# Side chain by side chain: a minibinder for MazG

Our target is the bacterial nucleotide pyrophosphohydrolase MazG.

Here is its sequence: MQARARAVRAQYAALEQERYGREWTPEEIMLGFLGDVGDLAKLVQGKAGVRPRAGLDDALAHELADCLWSVLTLADCYGVDLAAAFDRTMDDLTAHLEGLGHAWPTD

And here is the minibinder we start from: SNDRLFGLSPRQAYAVAKALADFLKKYFNKFANSPDAAELYRNFKSAVDFIEELGNFLLASPLVSKERKAEVRRTVKEAQELEREFERIVKAAQ

A model of the two together, with the target as the first chain:
Amino acid sequence: MQARARAVRAQYAALEQERYGREWTPEEIMLGFLGDVGDLAKLVQGKAGVRPRAGLDDALAHELADCLWSVLTLADCYGVDLAAAFDRTMDDLTAHLEGLGHAWPTD
Amino acid sequence: SNDRLFGLSPRQAYAVAKALADFLKKYFNKFANSPDAAELYRNFKSAVDFIEELGNFLLASPLVSKERKAEVRRTVKEAQELEREFERIVKAAQ
């Protein structure tokens, strides 16, 4: 997933260079991610809202993919091995949840 | 059961709203003075919309103190003022 996102980012960076004459900084990419989160929040409320519309499921999938791309792109900007970080985080969460389950007076 | 927004407690929602508002404030001049300001503005507005949603959740919560709600209103107002200023800058450049 991160390697494919890196390849797509390189293609987009070339298009951005052609269109804008420069690559975006990490802070500009971060702002783009915040925009994606805002757009996602609106789509989530639309899915929970009264009026479904044609293409809403496709728009949600697209916005989720944009958010994932933004996260993978930021990881690449900062030299983070996201796969390793995710596995460590999941291991830490699993240990914490098991400790909570063990610590609860369920007996 | 509706004491959460996107899985966030009121305390967590406030922390997120404050952090996002502070980020927008810190980098405002960089974004507004960018050669890509028009596209950055669109993202800035969507980010402020999210801060407003967090704010609305917090202001409606019975779990949030009157003093904290005043802080939420200030945080949201500051973000909204920056967004309006950014819009003015983008429109003036067109």

Every structure and effect we discuss is a computer prediction, not a measurement.

## 1. L20V and E53I

We always edit the best design so far, which I'll call the template. Our first mutant carries L20V, in the binder's first helix, and E53I, in its second. Leu20 rests against target Leu34, while Glu53 touches target Gln45 and hydrogen-bonds to it.

The modelled interaction gets stronger, so both edits enter the template. Val20 still reaches Leu34, and Ile53 gives up the hydrogen bond but lies against target Ala41 as well as Gln45. Binder Phe23 also picks up target Glu27 and Leu31. A nonpolar side chain plausibly suits the methyl group of Ala41, though we can't divide the credit between the edits.

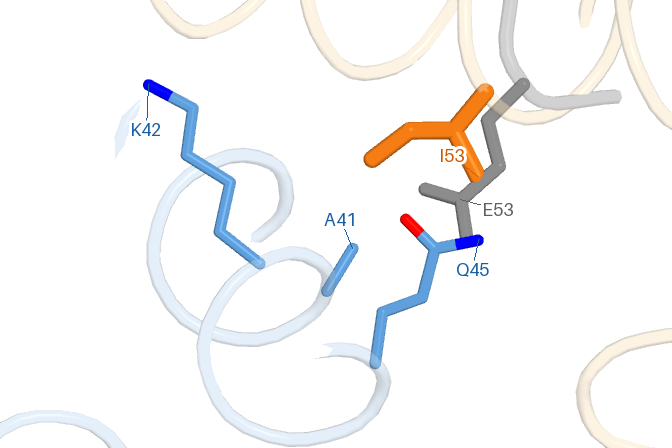
E53I beside target Ala41, Lys42 and Gln45, with the old side chain gray, the new one orange and target residues blue. Throughout, dashed lines are the polar contacts of just the one model drawn; the text counts only contacts that most of the models share.

## 2. F31V and L40W

Now we shrink one side chain and enlarge another, with F31V and L40W. Phe31, in the binder's first helix, covers target Glu27, Glu28 and Leu31. Leu40, in the second, meets target Trp24, Glu28 and Leu31.

This time the modelled interaction gets far weaker, and we keep the template. The binder can no longer be placed reliably, so there are no new contacts to read. Both edits alter the same patch, and perhaps valine leaves a hollow while tryptophan crowds its neighbours.

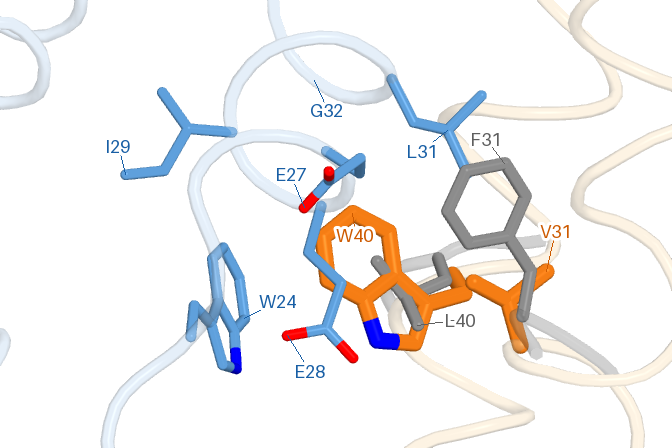
L40W and F31V near target Trp24, Glu27, Glu28 and Leu31.

## 3. F31I and I53V

Next, take F31I with I53V. The ring of binder Phe31 spans target Glu27, Glu28 and Leu31, and binder Ile53 touches target Ala41 and Gln45.

The result is a weaker modelled interaction, and neither edit stays. Ile31 reaches only Leu31, and Val53 only Gln45. Elsewhere, binder Phe23 loses target Leu31, and binder Lys30 loses its contact and hydrogen bond with target Thr25. Both replacements remain hydrophobic, so the likely problem is their shorter reach.

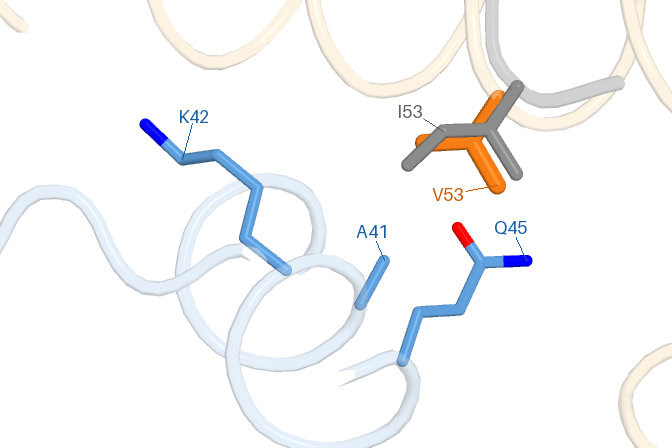
I53V alongside target Ala41, Lys42 and Gln45.

## 4. F31L and F44S

This mutant replaces two binder rings, through F31L and F44S. Phe44, in the second helix, leans on target Leu31, which Phe31 also touches along with target Glu27 and Glu28.

The modelled interaction weakens, leaving the template as it is. The new leucine holds on to target Glu28 and Leu31 but misses Glu27, and Ser44 still meets target Leu31. Binder Ser34 gains a hydrogen bond to Glu28, while binder Lys30 and Asp36 lose their hydrogen bond to target Thr25 and salt bridge to target Arg22, respectively. Reduced hydrophobic cover is a reasonable explanation, and either edit could contribute.

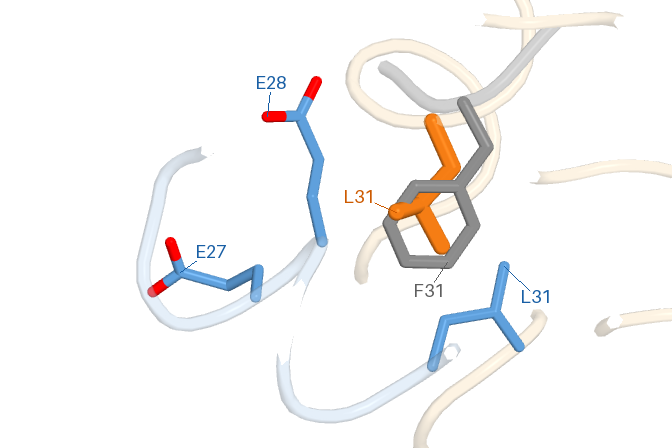
F31L with target Glu27, Glu28 and Leu31.

## 5. D36S

Let's move to the loop between the binder's first two helices, for D36S. Asp36 sits against target Tyr20 and Trp24, hydrogen-bonds to Trp24 and forms a salt bridge with target Arg22.

With serine, the modelled interaction gets stronger, and this becomes our template. The salt bridge goes, but Ser36 keeps both aromatic contacts and the hydrogen bond. Binder Ser34 gains a hydrogen bond to target Glu28, and binder Phe23 lets go of target Glu27. This stretch of MazG is rich in glutamates, so shedding a negative charge may be worth more than the salt bridge.

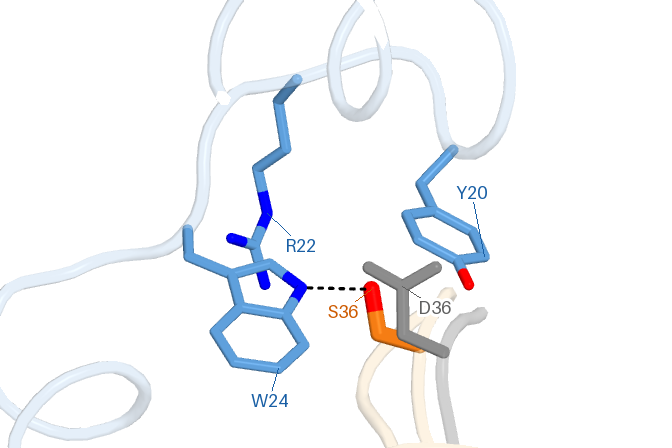
D36S next to target Tyr20, Arg22 and Trp24.

## 6. K30A and S36F

Here we combine K30A with S36F. Lys30, in the binder's first helix, touches target Thr25 and pairs with the charge of target Glu27. Ser36 has the contacts we just saw, with target Tyr20 and Trp24.

Again the modelled interaction strengthens, and we carry both edits forward. Ala30 makes no lasting contact, whereas Phe36 spreads across target Glu16, Tyr20, Arg22, Glu23 and Trp24. Position 36 loses its hydrogen bond, and binder Glu39 loses the one it made to Tyr20. The likely reading is that a broad ring among aromatic and long side chains outweighs the lost polar links, although neither edit is tested alone.

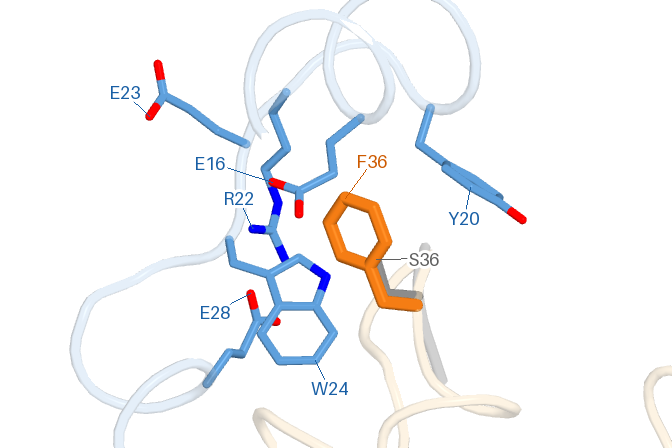
S36F among target Glu16, Tyr20, Arg22, Glu23 and Trp24.

## 7. F36D and I53H

Consider F36D and I53H, at opposite ends of the interface. Binder Phe36 occupies the patch around target Tyr20 and Trp24, and binder Ile53 meets target Ala41 and Gln45.

The modelled interaction becomes much weaker, so the template stands. The prediction doesn't settle on a trustworthy arrangement, which leaves us reasoning from chemistry. Aspartate returns a negative charge to an acidic neighbourhood, and histidine puts a polar ring beside Ala41. Earlier designs do dock with Asp36, so that residue alone is probably not the whole story.

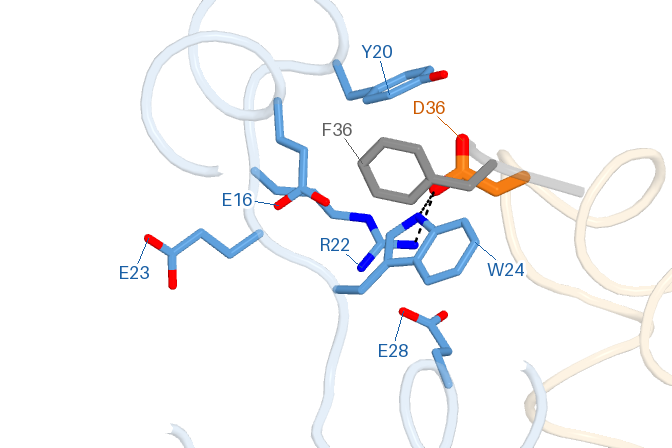
F36D with target Glu16, Tyr20, Arg22, Glu23, Trp24 and Glu28.

## 8. L5Y

What about L5Y, in the loop near the binder's N-terminus? Leu5 only grazes target Gln45.

Tyrosine makes the modelled interaction weaker, and we keep leucine. Yet Tyr5 forms a hydrogen bond to Gln45, so the contacts don't explain this result. Notice that an added hydrogen bond is no guarantee of a gain, since exposed polar groups can already bond to water.

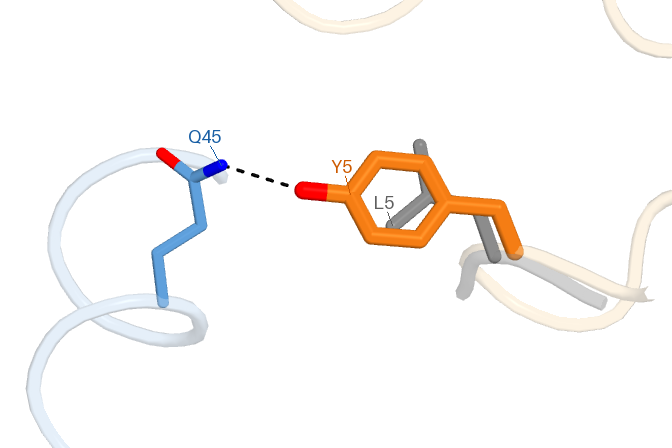
L5Y beside target Gln45.

## 9. A47L

Now we go to the middle of the interface, with A47L. Ala47, in the binder's second helix, sets its methyl group against target Leu34.

The modelled interaction gets far weaker, and alanine stays. Leu47 still touches Leu34, but binder Val20 loses that same residue, and binder Ile53 loses target Ala41. I read this as a shortage of room: the larger side chain probably props the helices apart, so the cost shows up at other positions.

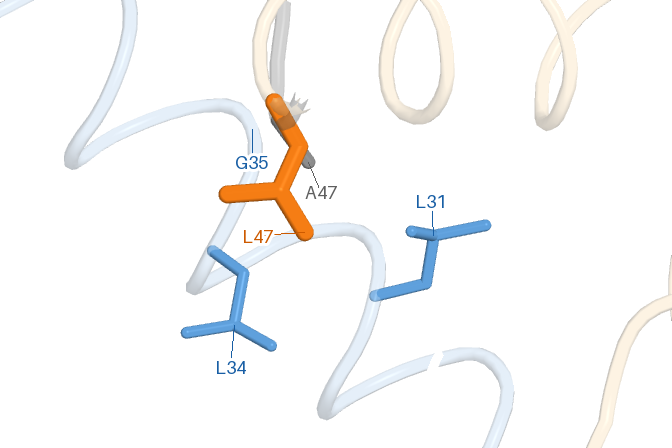
A47L facing target Leu31, Leu34 and Gly35.

## 10. F50M and I53W

Further along that helix, we try F50M with I53W. Binder Phe50 lies over target Val37, Gly38 and Ala41, and binder Ile53 continues the strip across Ala41 and Gln45.

Together they weaken the modelled interaction greatly, and we take neither. Met50 touches only Val37, Trp53 touches only Gln45, and binder Ala47 comes away from target Leu34. Glycine and alanine leave a shallow surface on a helix, which a flat ring can cover well. Flexible methionine may cover it poorly, and tryptophan may be too bulky to settle alongside.

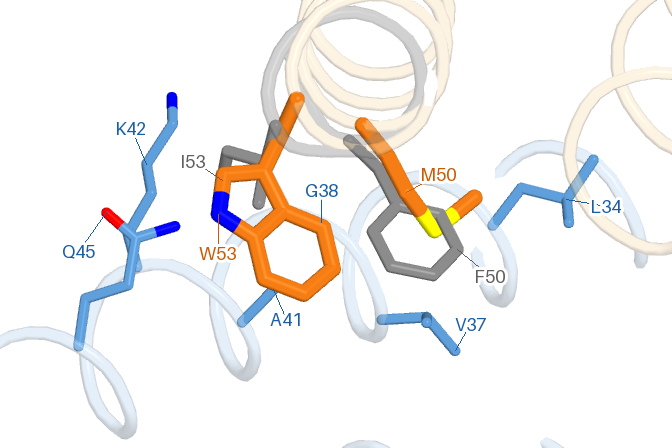
F50M and I53W opposite target Val37, Gly38, Ala41 and Gln45.

## 11. P35W and N43Q

Our next pair is P35W and N43Q. Pro35, in the binder's connecting loop, touches target Tyr20 and Arg22. Asn43, in its second helix, meets target Leu31 and Gly32.

We get a weaker modelled interaction, and the template is unchanged. Trp35 keeps Tyr20 but loses Arg22, while Gln43 retains the old contacts and adds target Gly35. Proline restricts the backbone, so replacing it may loosen the loop, but the longer glutamine could also be at fault.

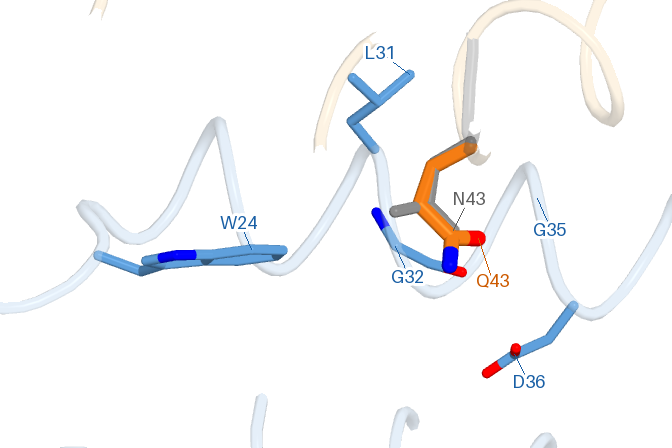
N43Q near target Leu31, Gly32 and Gly35.

## 12. Y27N

Back in the binder's first helix, Y27N exchanges an aromatic ring for a small amide. Tyr27 rests against target Glu27.

The modelled interaction stays about the same, and the template keeps its tyrosine. Asn27 touches that same glutamate, which suggests that this contact has little need of a ring.

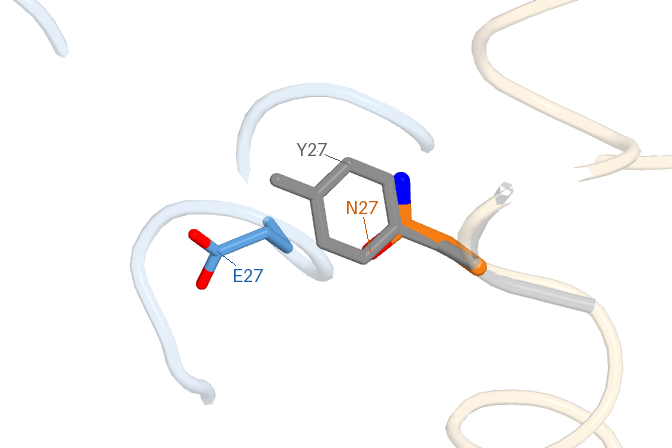
Y27N next to target Glu27.

## 13. V20W

In the same helix, V20W introduces the largest side chain available. Binder Val20 touches target Leu34.

There is little change in the modelled interaction, so we stay with valine. Trp20 reaches target Val37 as well as Leu34, while binder Ile53 loses target Ala41. The gain and loss may cancel. Compare this with binder position 47, which faces the same Leu34 but seems to have far less room.

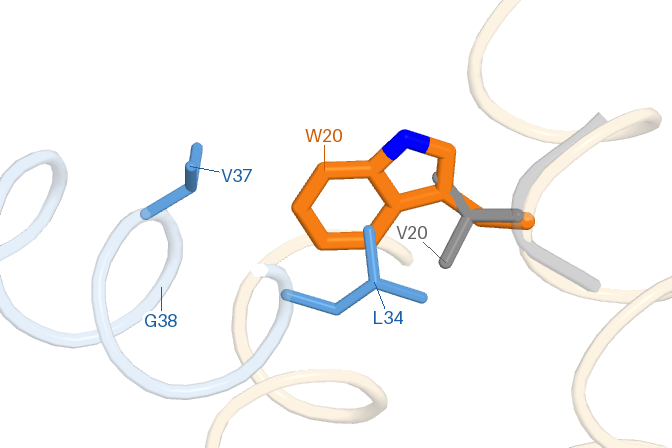
V20W with target Leu34, Val37 and Gly38.

## 14. A47L and D49L

This mutant pairs A47L with D49L, both in the binder's second helix. Ala47 meets target Leu34, and Asp49 lies against target Lys42, forming a salt bridge.

The modelled interaction is far weaker, and both edits are dropped. Leu47 keeps Leu34, but Leu49 finds no stable partner. Binder Val20 and Ile53 lose target Leu34 and Ala41, respectively, just as with A47L alone. Because that edit causes a large loss by itself, we can't tell what the salt bridge is worth.

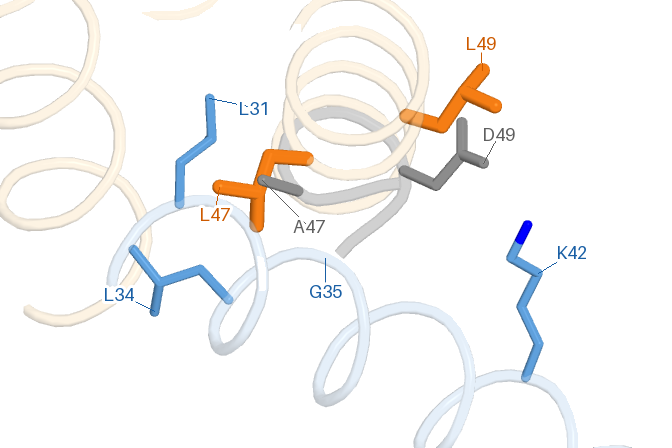
A47L and D49L alongside target Leu31, Leu34, Gly35 and Lys42.

## 15. F6I

Let's return to the binder's N-terminal loop for F6I. Phe6 nestles against target Ala41, Val44 and Gln45.

This single edit makes the modelled interaction much weaker, so phenylalanine stays. Ile6 has no persistent contact with MazG, and binder Phe23 loses target Leu31. Being hydrophobic is apparently not enough here. The shorter, branched side chain probably can't bridge the distance from the loop to the target helix.

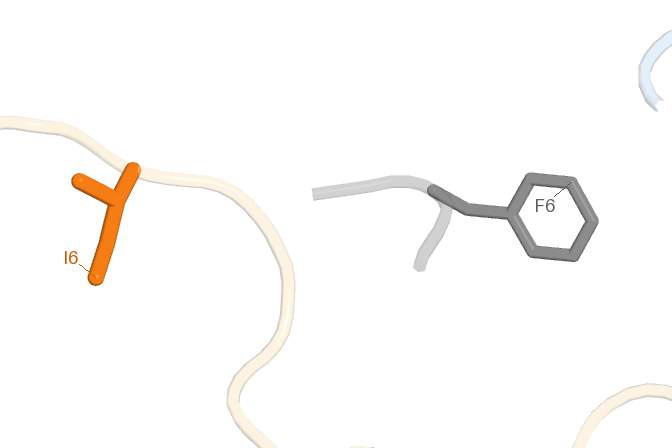
F6I, with the old binder superimposed on the new pose and no target residue near enough to draw.

## 16. F23I and L40H

Now take F23I with L40H. Phe23, in the binder's first helix, covers target Met30, Leu31 and Leu34. Binder Leu40 touches target Trp24, Glu28 and Leu31.

The modelled interaction gets weaker, and we hold on to the template. Ile23 merely brushes Leu34, while His40 keeps the leucine's partners and adds a hydrogen bond to Glu28. The surroundings shift too. Binder Lys26 gains a salt bridge to target Glu27, and binder Tyr27 reaches Met30 and Leu31, but binder Val20 loses Leu34 and binder Ser34 loses its hydrogen bonds to target Arg22 and Glu28. The new contacts may not make up for the missing ring, though histidine could carry its own cost.

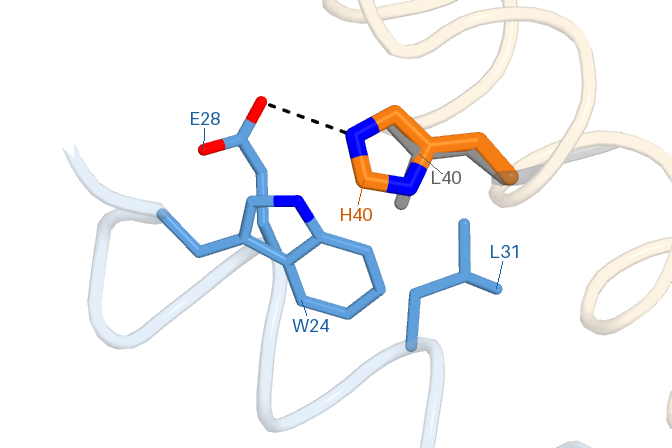
L40H among target Trp24, Glu28 and Leu31.

## 17. F6M and F31I

Here we have F6M and F31I. Binder Phe6 touches target Ala41, Val44 and Gln45, and binder Phe31 touches target Glu27, Glu28 and Leu31.

The modelled interaction weakens sharply, and neither edit is kept. Met6 retains only Ala41, and Ile31 only Leu31. As in earlier mutants at these positions, a nonaromatic replacement covers less of the target, which probably accounts for the loss. We can't say how much belongs to each edit.

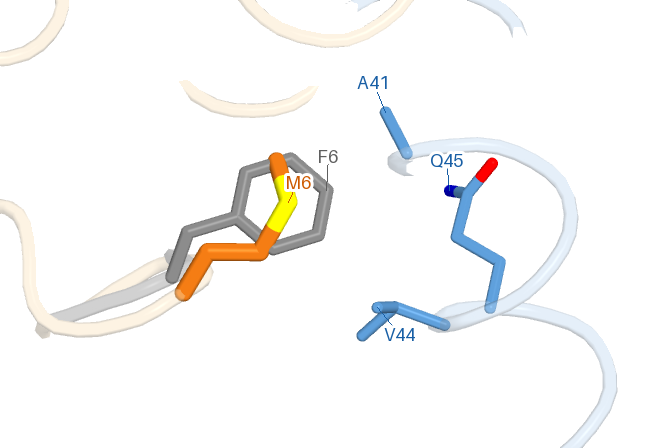
F6M beside target Ala41, Val44 and Gln45.

## What MazG wants from a binder

The best design of the series is mutant 6, which differs from the start by L20V, K30A, D36F and E53I. Its modelled interaction is far stronger than the starting design's, and its interface is predicted with confidence.

Here is its sequence: SNDRLFGLSPRQAYAVAKAVADFLKKYFNAFANSPFAAELYRNFKSAVDFIEILGNFLLASPLVSKERKAEVRRTVKEAQELEREFERIVKAAQ

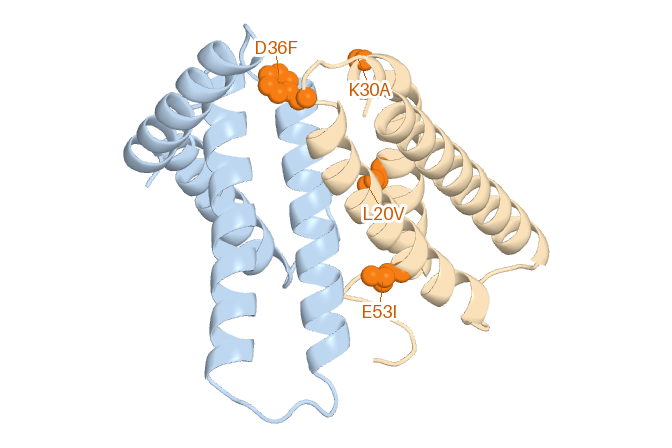
The whole final complex, with the target pale blue, the binder pale orange and the side chains that differ from the start as orange spheres.

So what should you take away? The predictions favor a long hydrophobic face, rich in phenylalanine. Binder Phe6 covers target Ala41, Val44 and Gln45, binder Phe23 and Phe31 gather around target Leu31, and binder Phe50 lies over target Gly38. The case for Phe6 is the cleanest, since the other three change only in paired edits. With that same caution, the predictions favor medium-sized aliphatic side chains at binder positions 40 and 53.

In the binder's connecting loop, they favor an uncharged residue at position 36, and the best design puts phenylalanine there, against target Tyr20 and Trp24. That design also retains Pro35, along with polar links from binder Ser34 to target Arg22 and Glu28, binder Ser46 to target Asp39, and binder Asp49 to target Lys42, none of them tested alone.

At binder position 47, the predictions strongly favor small alanine over leucine, whereas positions 20 and 27 look forgiving. For a strong modelled interaction, then, avoid crowding position 47, trading away the interface phenylalanines or placing an acid at position 36, and don't count on an extra hydrogen bond to repay lost hydrophobic contact.